# Fitting an antibody to an excisionase-family DNA-binding domain

The starting design is an antibody Fv that straddles a short helix of its target, a bacterial DNA-binding domain of the excisionase family. The light chain lies along the helix, while the heavy chain covers its end and the loop that follows.

Target sequence: MNDGLNVTQKKERQSFGTSGHEEKNRVSRMVPRIGMTIDETADYTGIGRTTLRHLIRSGKIPTLKIGRKTIIRVDTMEYFLKINEGLNLLDNDEVRAVK

Starting design: VH: EVQLQESGPSLVKPSQTLSLTCSVTGDSVDDYLWSWIRKFPGNKLEYMGYINYQGNASYHPSLKSRISITRDTSKNQYYLQLNSVTTEDTATYYCARGESSYWGQGTSVTVSS VL: DIVLTQSPATLSVTPGDSVSLSCRASQSVEDDLHWYQQKSHESPRLLIKYATRLVSGIPSRFSGSGSGTDFTLSINSVETEDFGMYFCQQRFGDPSTFGGGTKLEIK

Predicted starting complex, target first:
């Protein structure tokens, strides 16, 4: 699958003046990201950083480490959200862990 | 109706290993994060470390060389092992659910010759 | 380590008074600051989580406020059962740390 990419920018998306670098908007576009930092995860999910830190520390959300950097997979977070639909993520007893 | 009960020796000699057990009822030990905390004479509290849902432990840096936290899900227990104790390890030791959300009754441990 | 400084060390009051206990962090801990009560011969009991959220079962005369580095636990109209030690804990940093405590005692 390939979603056309990036290039150049929103108004620029409908026009084609220059390729390749457009591409400020598109830039990073080509290969979808599959790993996120904690900040990116908060932005992606709407879950606050403090809540995420505790979910990670408790082991409810599995992570990867690269040195001191914590990486969370996108598919992990999407699954976490699915299995916890309807629950309050601040209620520790009810949050279901990703296995 | 979660209950946590610490057990183990009340007296340990210097240089020996302190081993404590926390028996958990009302929850499964493999479902939560579980902690060890100690209170020194003089009312100072120290968070010693935890074992999480995945079975991974994390320790206070000053203890990292001599502490171990493990669990046995079949007995619904988790454990503290502290090696090479000194009189400075004399404290009341508590097990706790979560990051200190609910505490056991505590067990007093004296390190003395 | 993040140092938590609690003040005053001792607070002597008469039942019915309203009081405030301070906890100050050496660096921002956001809202990851929690308050405990410990009475003589008992284990600590969580009162307030995340700076402001009262734990279920804790009387409404307790409340928490603050964020970042400055935090306050307030007790409106102290009752005789409230005397004891109060500790703050931060869970933001690694390791988690506790303050040195405030003793609330009868005047």
């Amino acid at each position: 699958m390939n979603d056309g990419l990036n290039v150049t920018q929103k108004k620029e998306r409908q026009s084609f003046g220059t390729s390749g670098h457009e591409e400020k908007n598109r830039v990073s576009r080509m290969v979808p990201r599959i790993g996120m930092t904690i900040d990116e995860t908060a932005d992606y999910t709407g879950i606050g950083r403090t809540t995420l830190r505790h979910l990670i520390r408790s082991g409810k959300i599995p992570t990867l480490k690269i040195g001191r950097k914590t990486i969370i997979r996108v598919d992990t977070m999407e699954y976490f959200l699915k299995i916890n639909e309807g629950l309050n993520l601040l209620d520790n007893d009810e949050v279901r862990a990703v296995k | 109706e979660v209950q946590l009960q610490e057990s183990g020796p009340s007296l340990v000699k210097p240089s020996q290993t302190l081993s404590l057990t926390c028996s958990v009822t009302g929850d499964s030990v493999d479902d939560y994060l579980w902690s060890w905390i100690r209170k020194f004479p003089g009312n100072k509290l120290e968070y010693m470390g935890y074992i999480n849902y995945q079975g991974n432990a994390s320790y206070h840096p000053s203890l990292k060389s001599r502490i171990s936290i493990t669990r046995d899900t079949s007995k619904n227990q988790y454990y503290l092992q502290l090696n090479s104790v000194t009189t400075e390890d004399t404290a009341t030791y508590y097990c706790a659910r979560g990051e200190s959300s609910y505490w056991g009754q505590g067990t007093s441990v004296t390190v003395s010759s | 380590d993040i140092v938590l400084t609690q003040s005053p060390a001792t607070l002597s009051v008469t039942p019915g008074d309203s009081v405030s206990l301070s906890c100050r962090a050496s660096q921002s801990v956001e809202d990851d600051l929690h308050w405990y009560q410990q009475k003589s011969h008992e284990s600590p009991r969580l009162l307030i989580k995340y700076a402001t959220r009262l734990v279920s079962g804790i009387p409404s005369r307790f409340s928490g406020s603050g964020s970042g580095t400055d935090f306050t636990l307030s007790i409106n109209s102290v009752e005789t059962e409230d005397f004891g030690m109060y500790f703050c804990q931060q869970r933001f940093g690694d390791p988690s740390t506790f303050g040195g405590g405030t003793k609330l005692e009868i005047k």

Residues are numbered sequentially along each chain, rather than by an antibody convention. The light chain meets target Arg49, Thr50, Arg53 and His54, and both chains touch target Arg57. The heavy chain continues over target Ser58 and Gly59 and reaches Asp93, Ala97 and Lys99 near the target's C-terminus.

The structures and binding changes described here are a computer model's predictions, not observations. Each variant is built on the best design so far and compared with it.

## Aromatic residues across the interface

The first variant changes heavy-chain Tyr53 to Trp. The tyrosine makes a backbone hydrogen bond with target Ser58 and rests against Gly59, Ala97 and Lys99. Predicted binding is weaker, and the model cannot place the variant reliably. The larger ring may fit poorly here.

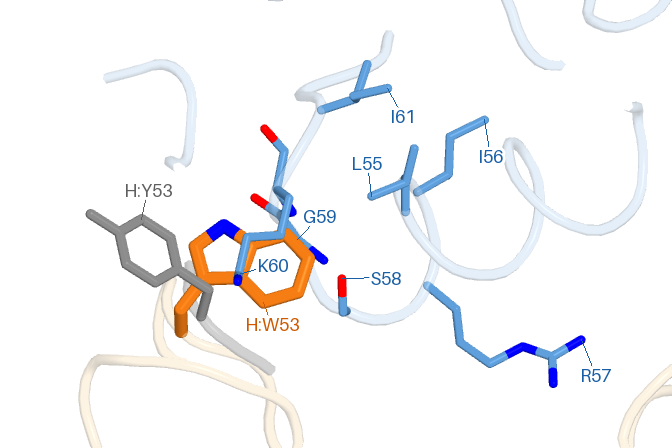
Heavy-chain Tyr53 to Trp, overlaid on the earlier pose near target Ser58, Gly59 and Lys60, with the old side chain gray, the new one orange and target residues blue. These views use one predicted model apiece and draw its polar contacts as dashes; some don't hold up in repeat predictions, and the text doesn't count them.

Next come heavy-chain Tyr50 to Gln, light-chain Asp32 to Ser and light-chain Gly93 to Glu. Tyr50 leans on target Arg57, which Gly93 only grazes, while Asp32 touches target Thr50 and hydrogen-bonds to His54. Computed binding goes down. With no dependable structure, the loss cannot be assigned to any one substitution.

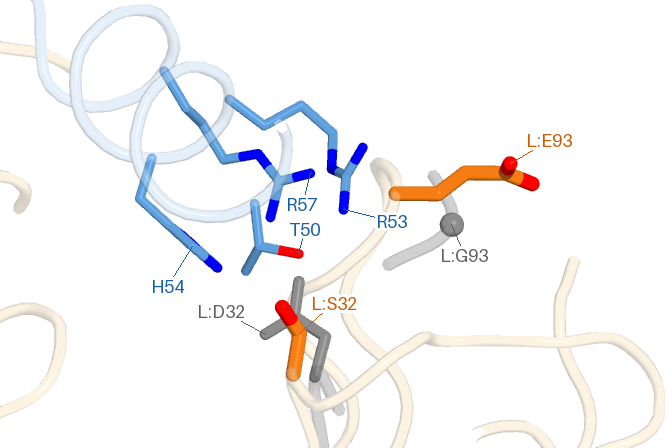
Light-chain Asp32 to Ser and Gly93 to Glu, overlaid on the earlier pose by target Thr50, Arg53, His54 and Arg57.

Another variant combines heavy-chain Tyr32 to Phe, heavy-chain Tyr53 to Phe and light-chain Phe92 to Gln. Tyr32 contacts target Asp93, Tyr53 covers target Gly59, and Phe92 lies against target Arg53. The calculation disfavors the combination and leaves its pose uncertain. Losing either the hydroxyls or the light-chain ring could be responsible.

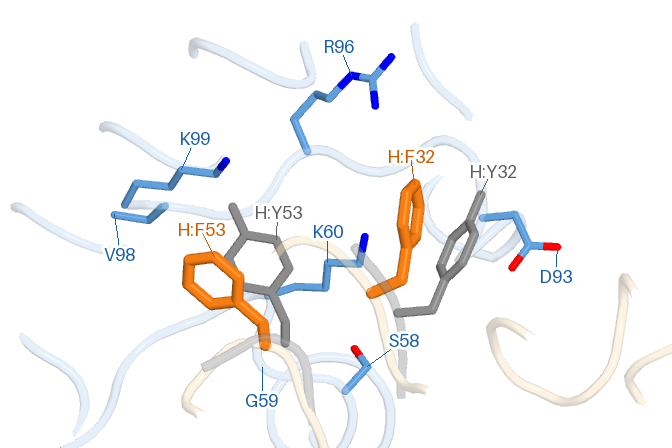
Heavy-chain Tyr32 to Phe and Tyr53 to Phe, with target Gly59, Lys60, Asp93 and Lys99.

## CDR-L3 and the tip of CDR-H2

Light-chain Arg91 to Gln alters a residue that touches target His54 and makes a backbone hydrogen bond to Arg57. Predicted binding is stronger, so Gln91 is carried forward. It keeps those contacts, while light-chain Tyr50 and Arg53 now reach target Leu90, and that arginine also pairs with target Asp91. Removing a positive charge from this spot on a basic helix plausibly eases repulsion.

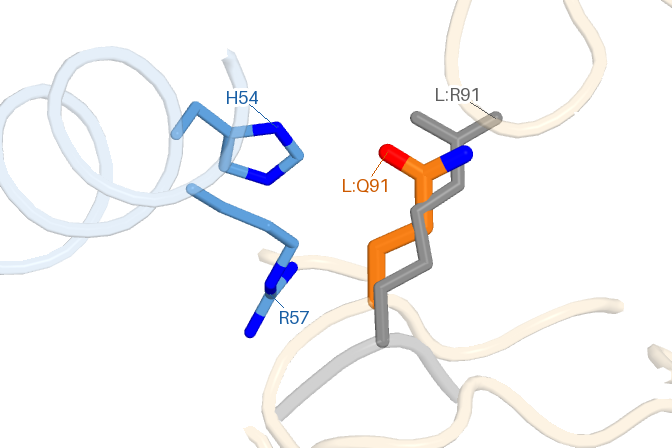
Light-chain Arg91 to Gln beside target His54 and Arg57.

The next variant makes heavy-chain Val29 to Ile, heavy-chain Tyr53 to Phe and light-chain Gly93 to Asp. Val29 and Gly93 have no lasting target contact, whereas Tyr53 now also hydrogen-bonds to target Lys99. Computed binding drops sharply, and no trustworthy pose emerges to show why.

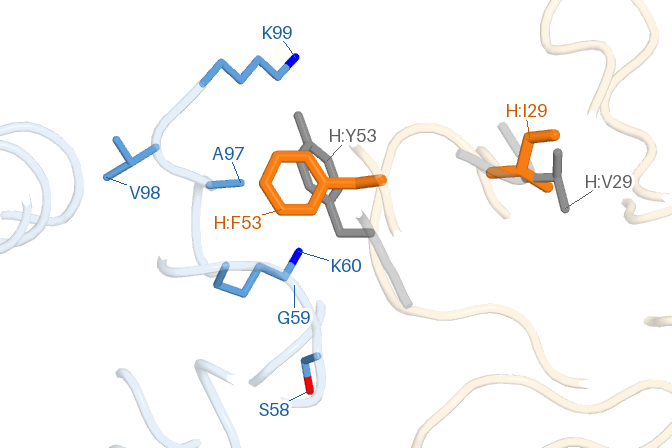
Heavy-chain Val29 to Ile and Tyr53 to Phe, with target Ser58, Gly59 and Lys99.

Heavy-chain Tyr53 to Phe and light-chain Gly93 to Asp are then tried as a pair, starting from the same contacts. Predicted binding is much weaker and the pose unresolved, so the drop does not require Ile29. Losing the hydrogen bond to target Lys99 may contribute, though the two substitutions are not separated.

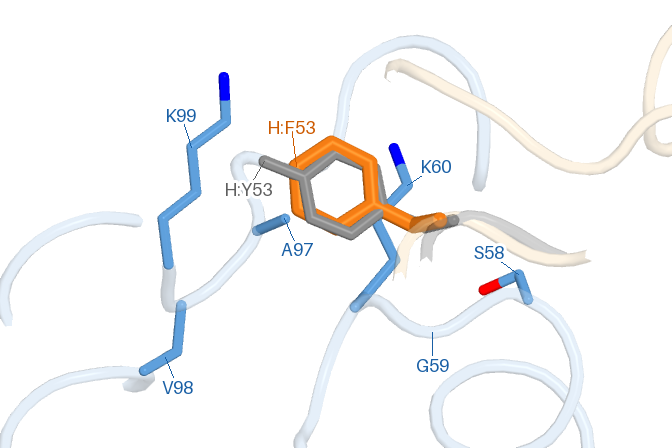
Heavy-chain Tyr53 to Phe among target Ser58, Gly59, Ala97 and Lys99.

## The first loops and their neighbors

Heavy-chain Leu33 sits against target Arg57 and Ser58. Changing Leu33 to Tyr is predicted to diminish binding greatly. There is no reliable structure to inspect, but a long, rigid ring may crowd the end of the helix.

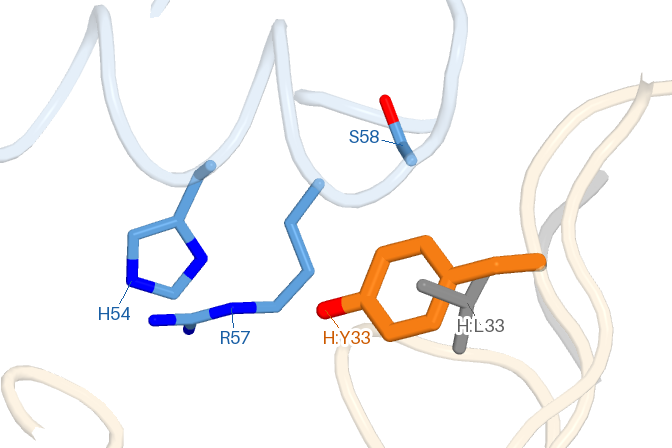
Heavy-chain Leu33 to Tyr, overlaid on the earlier pose near target His54, Arg57 and Ser58.

Light-chain Asp32 to Glu lengthens an acid that touches target Thr50, hydrogen-bonds to His54 and by now forms a salt bridge with target Arg53. The calculation strongly disfavors it and finds no settled placement. In this setting, the extra methylene may push the carboxylate out of register with its partners.

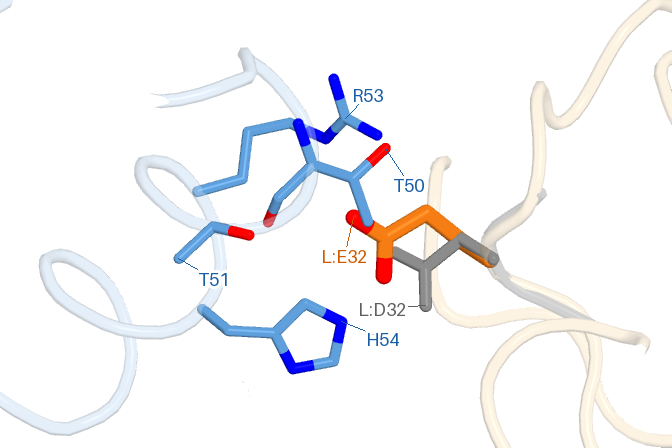
Light-chain Asp32 to Glu, overlaid on the earlier pose by target Thr50, Arg53 and His54.

Heavy-chain Tyr50 to Met and Gln54 to Phe arrive together with light-chain Arg53 to Gln. Tyr50 contacts target Arg57, Gln54 hydrogen-bonds to the backbone of target Gly59, and light-chain Arg53 touches target Leu90 and pairs with Asp91. Computed binding falls steeply, with the pose in doubt. Phenylalanine has no side-chain hydrogen bond to offer and glutamine no charge, but their individual costs are unknown.

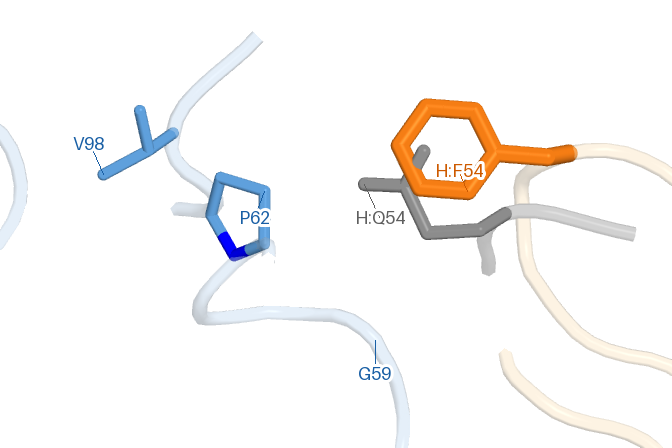
Heavy-chain Gln54 to Phe, overlaid on the earlier pose near target Gly59, Pro62 and Val98.

Heavy-chain Asp31 to Tyr replaces a residue that just brushes target Lys60. Predicted binding is far weaker, and the variant cannot be placed with confidence. So faint a contact does not explain the loss, although an acid may be useful near target Lys60 and Lys99.

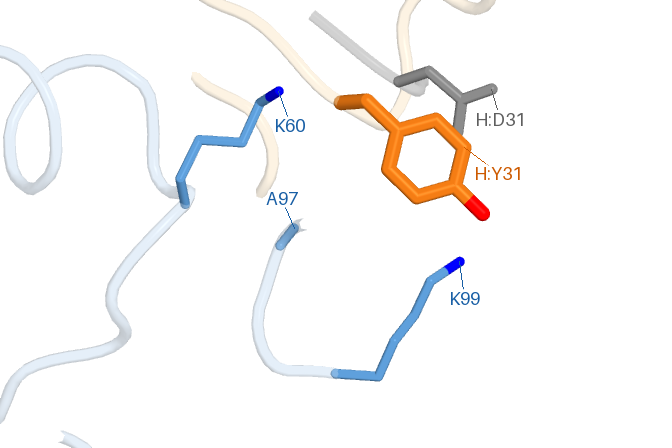
Heavy-chain Asp31 to Tyr, overlaid on the earlier pose by target Lys60, Ala97 and Lys99.

## Around target Arg57

The next variant joins heavy-chain Gly98 to Phe with light-chain Asp32 to Glu and Gly93 to Asp. Neither glycine has a steady target contact, and Asp32 engages target Thr50, Arg53 and His54. Computed binding goes up, and all three substitutions stay.

The antibody shifts on the target. Phe98 settles against target Arg57 and Ser58, Glu32 keeps the salt bridge to target Arg53, and light-chain Asp93 pairs with target Arg68. In the heavy chain, Asp31 gains a salt bridge to target Lys99, Tyr53 hydrogen-bonds to target Lys60, and Gln54 reaches the backbone of target Val98. Heavy-chain Leu33 and Tyr50 leave target Arg57, and Tyr32 leaves target Asp93.

Both light-chain substitutions appeared in disfavored variants, so their value probably depends on the surrounding residues and pose. Phe98 is never tested alone and cannot take sole credit.

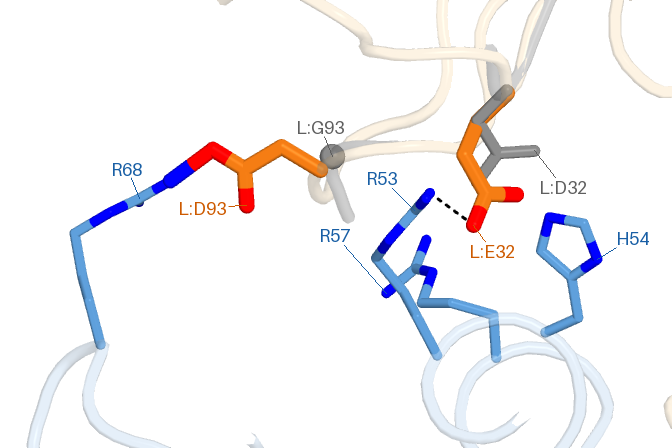
Light-chain Asp32 to Glu and Gly93 to Asp, with the old binder overlaid on the new pose by target Arg53, His54, Arg57 and Arg68.

In the shifted pose, heavy-chain Leu33 touches only target Ser58, and Leu33 to Tyr is tried again. Predicted binding is much weaker, with no dependable pose. The shift apparently has not made room for the ring.

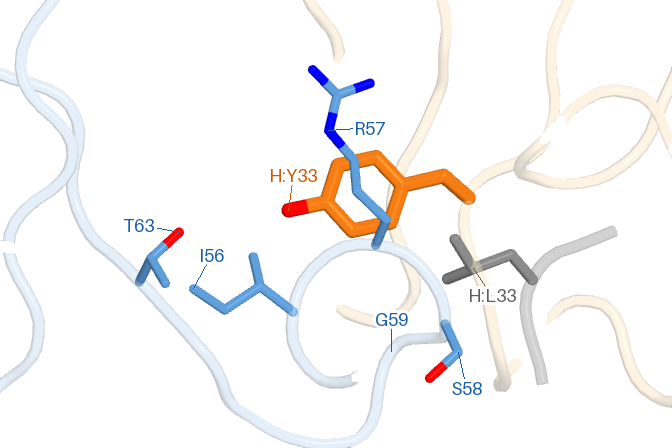
Heavy-chain Leu33 to Tyr near target Arg57, Ser58 and Gly59.

Light-chain Ser96 to Arg puts a long, basic side chain at a position with no stable target contact. It is predicted to boost binding and joins the best design so far. Arg96 hydrogen-bonds to the backbone of target Arg57, and light-chain Glu32 and Gln91 now press against that residue too. Backbone carbonyls at the end of a helix make good acceptors, and the added contacts seem to outweigh bringing like charges together.

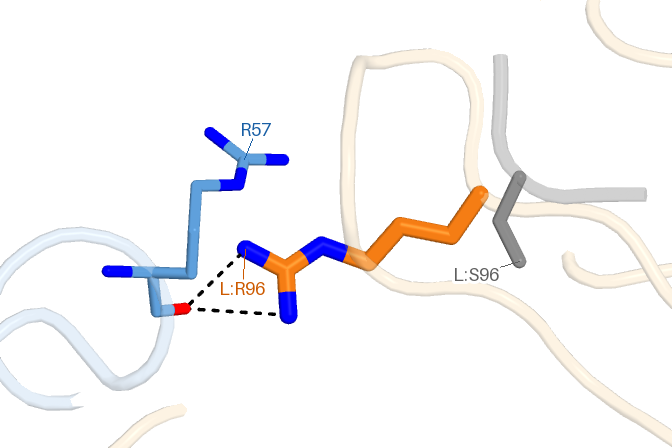
Light-chain Ser96 to Arg beside target Arg57.

## The helix and its flanking contacts

Heavy-chain Tyr53 to Phe is now tested alone. The tyrosine lies against target Gly59, Lys60, Ala97 and Lys99 and hydrogen-bonds to Lys60. Computed binding goes down. Phenylalanine keeps Gly59 and Ala97 but loses the lysines, suggesting that the hydroxyl ties the ring to these polar neighbors.

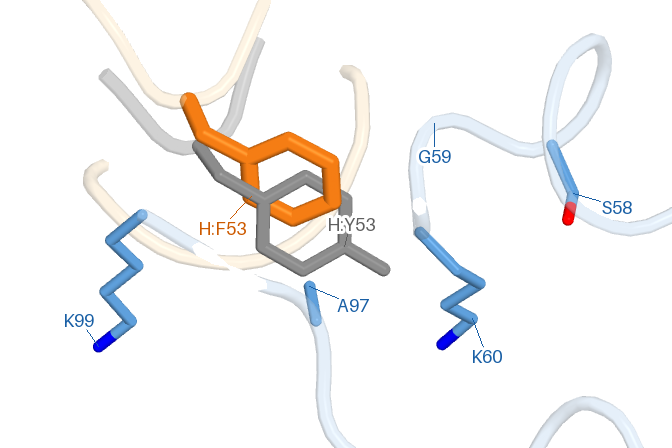
Heavy-chain Tyr53 to Phe with target Gly59, Lys60, Ala97 and Lys99.

Heavy-chain Leu33 to Tyr returns, with the leucine now touching target Ser58 and Gly59. The calculation strongly disfavors it, leaving the placement uncertain. The same result in three backgrounds points to a size or shape limit.

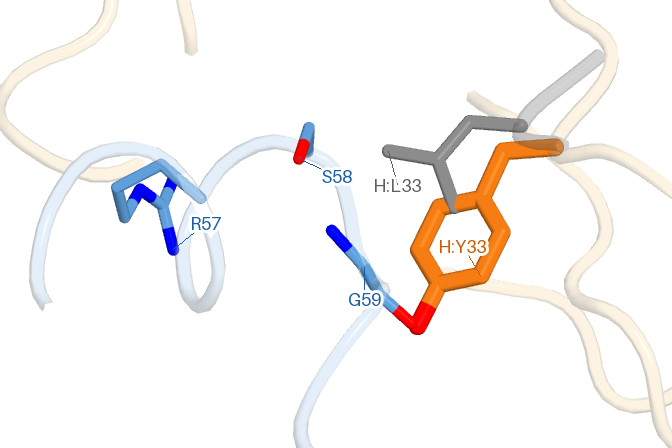
Heavy-chain Leu33 to Tyr, overlaid on the earlier pose by target Arg57, Ser58 and Gly59.

Heavy-chain Phe98 to Asn is combined with light-chain Asp94 to Tyr and Arg96 to Ser. All three old residues meet target Arg57: Phe98 only faintly by now, Asp94 through a salt bridge and Arg96 through its hydrogen bond. Predicted binding is far weaker, and no clear pose results. Dismantling the network around Arg57 is a likely cause, though each substitution's share is unknown.

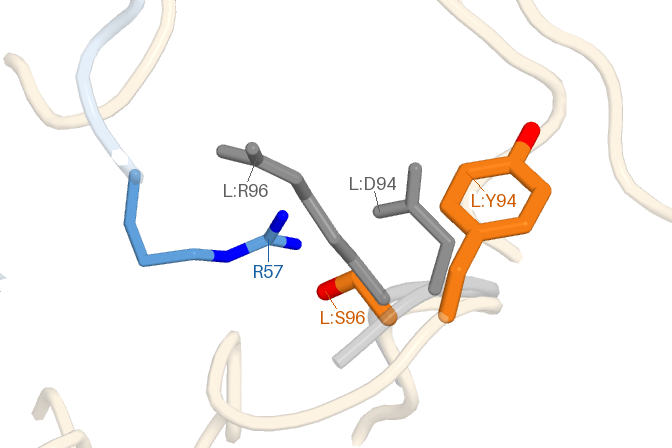
Light-chain Asp94 to Tyr and Arg96 to Ser, overlaid on the earlier pose around target Arg57.

Heavy-chain Arg97 forms a salt bridge with target Asp93. With Arg97 to Thr, computed binding plunges and the pose becomes unreliable. A short, neutral threonine cannot replace that charge pair, and the substitution may also disturb the base of CDR-H3.

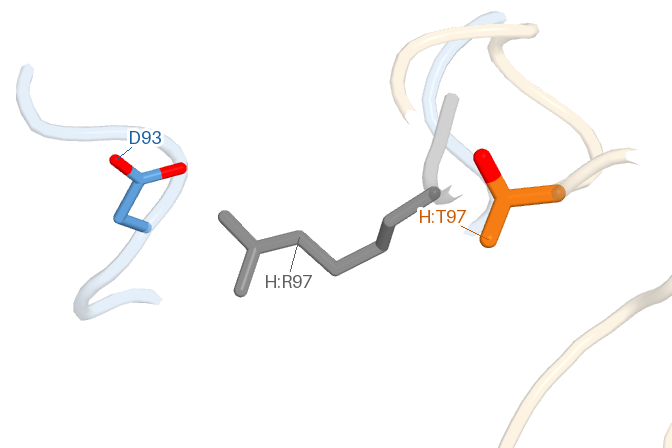
Heavy-chain Arg97 to Thr near target Asp93.

Heavy-chain Asn56 to Ser is paired with light-chain Tyr50 to Leu. Asn56 has no consistent target contact, while Tyr50 rests on target His54 and hydrogen-bonds to Asn92. The calculation favors the pair, and both are kept. Ser56 stays clear of the target. Leu50 still touches His54 but lacks the hydrogen bond, and light-chain Glu32 loses contact with target Arg57. These contacts do not explain the gain.

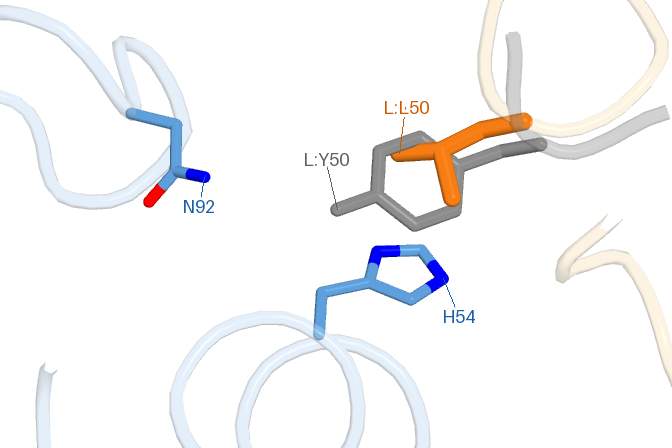
Light-chain Tyr50 to Leu with target His54 and Asn92.

## What this surface asks of a binder

That variant is the best overall, with a confidently modelled interface and far stronger predicted binding than the start. It carries heavy-chain Ser56 and Phe98, and light-chain Glu32, Leu50, Gln91, Asp93 and Arg96.

Final design: VH: EVQLQESGPSLVKPSQTLSLTCSVTGDSVDDYLWSWIRKFPGNKLEYMGYINYQGSASYHPSLKSRISITRDTSKNQYYLQLNSVTTEDTATYYCARFESSYWGQGTSVTVSS VL: DIVLTQSPATLSVTPGDSVSLSCRASQSVEDELHWYQQKSHESPRLLIKLATRLVSGIPSRFSGSGSGTDFTLSINSVETEDFGMYFCQQQFDDPRTFGGGTKLEIK

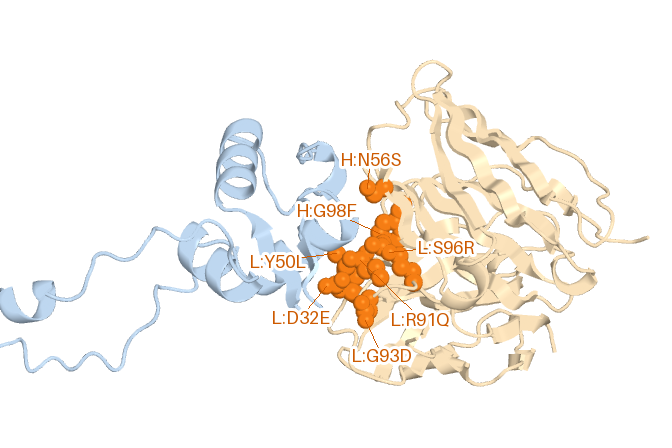
The whole final complex, with the target pale blue, the binder pale orange and side chains that differ from the start as orange spheres.

The predictions favor acids facing the target's basic side chains. Light-chain Glu30, Glu32 and Asp94 pair with target Arg49, Arg53 and Arg57 respectively, while heavy-chain Asp30 and Asp31 meet target Lys99. Along the helix, light-chain Asp31 and Leu50 contact target His54, and Phe92 lies against target Arg53. Around target Arg57, the calculation prefers neutral glutamine at light-chain 91 and an arginine that reaches the target backbone from light-chain 96.

Over the loop at target Gly59, the predictions favor a compact leucine at heavy-chain 33 and a tyrosine, hydroxyl included, at heavy-chain 53. Heavy-chain Gln54 adds a hydrogen bond to the target backbone. Arginine is worth keeping at heavy-chain 97, although its salt bridge is not among the final contacts.

The substitutions to avoid, by these predictions, are tyrosine at heavy-chain 31 or 33, tryptophan or phenylalanine at heavy-chain 53, and threonine at heavy-chain 97. Light-chain Glu32 and Asp93 are favored only in a combination that includes heavy-chain Phe98, so the three are best treated as a set.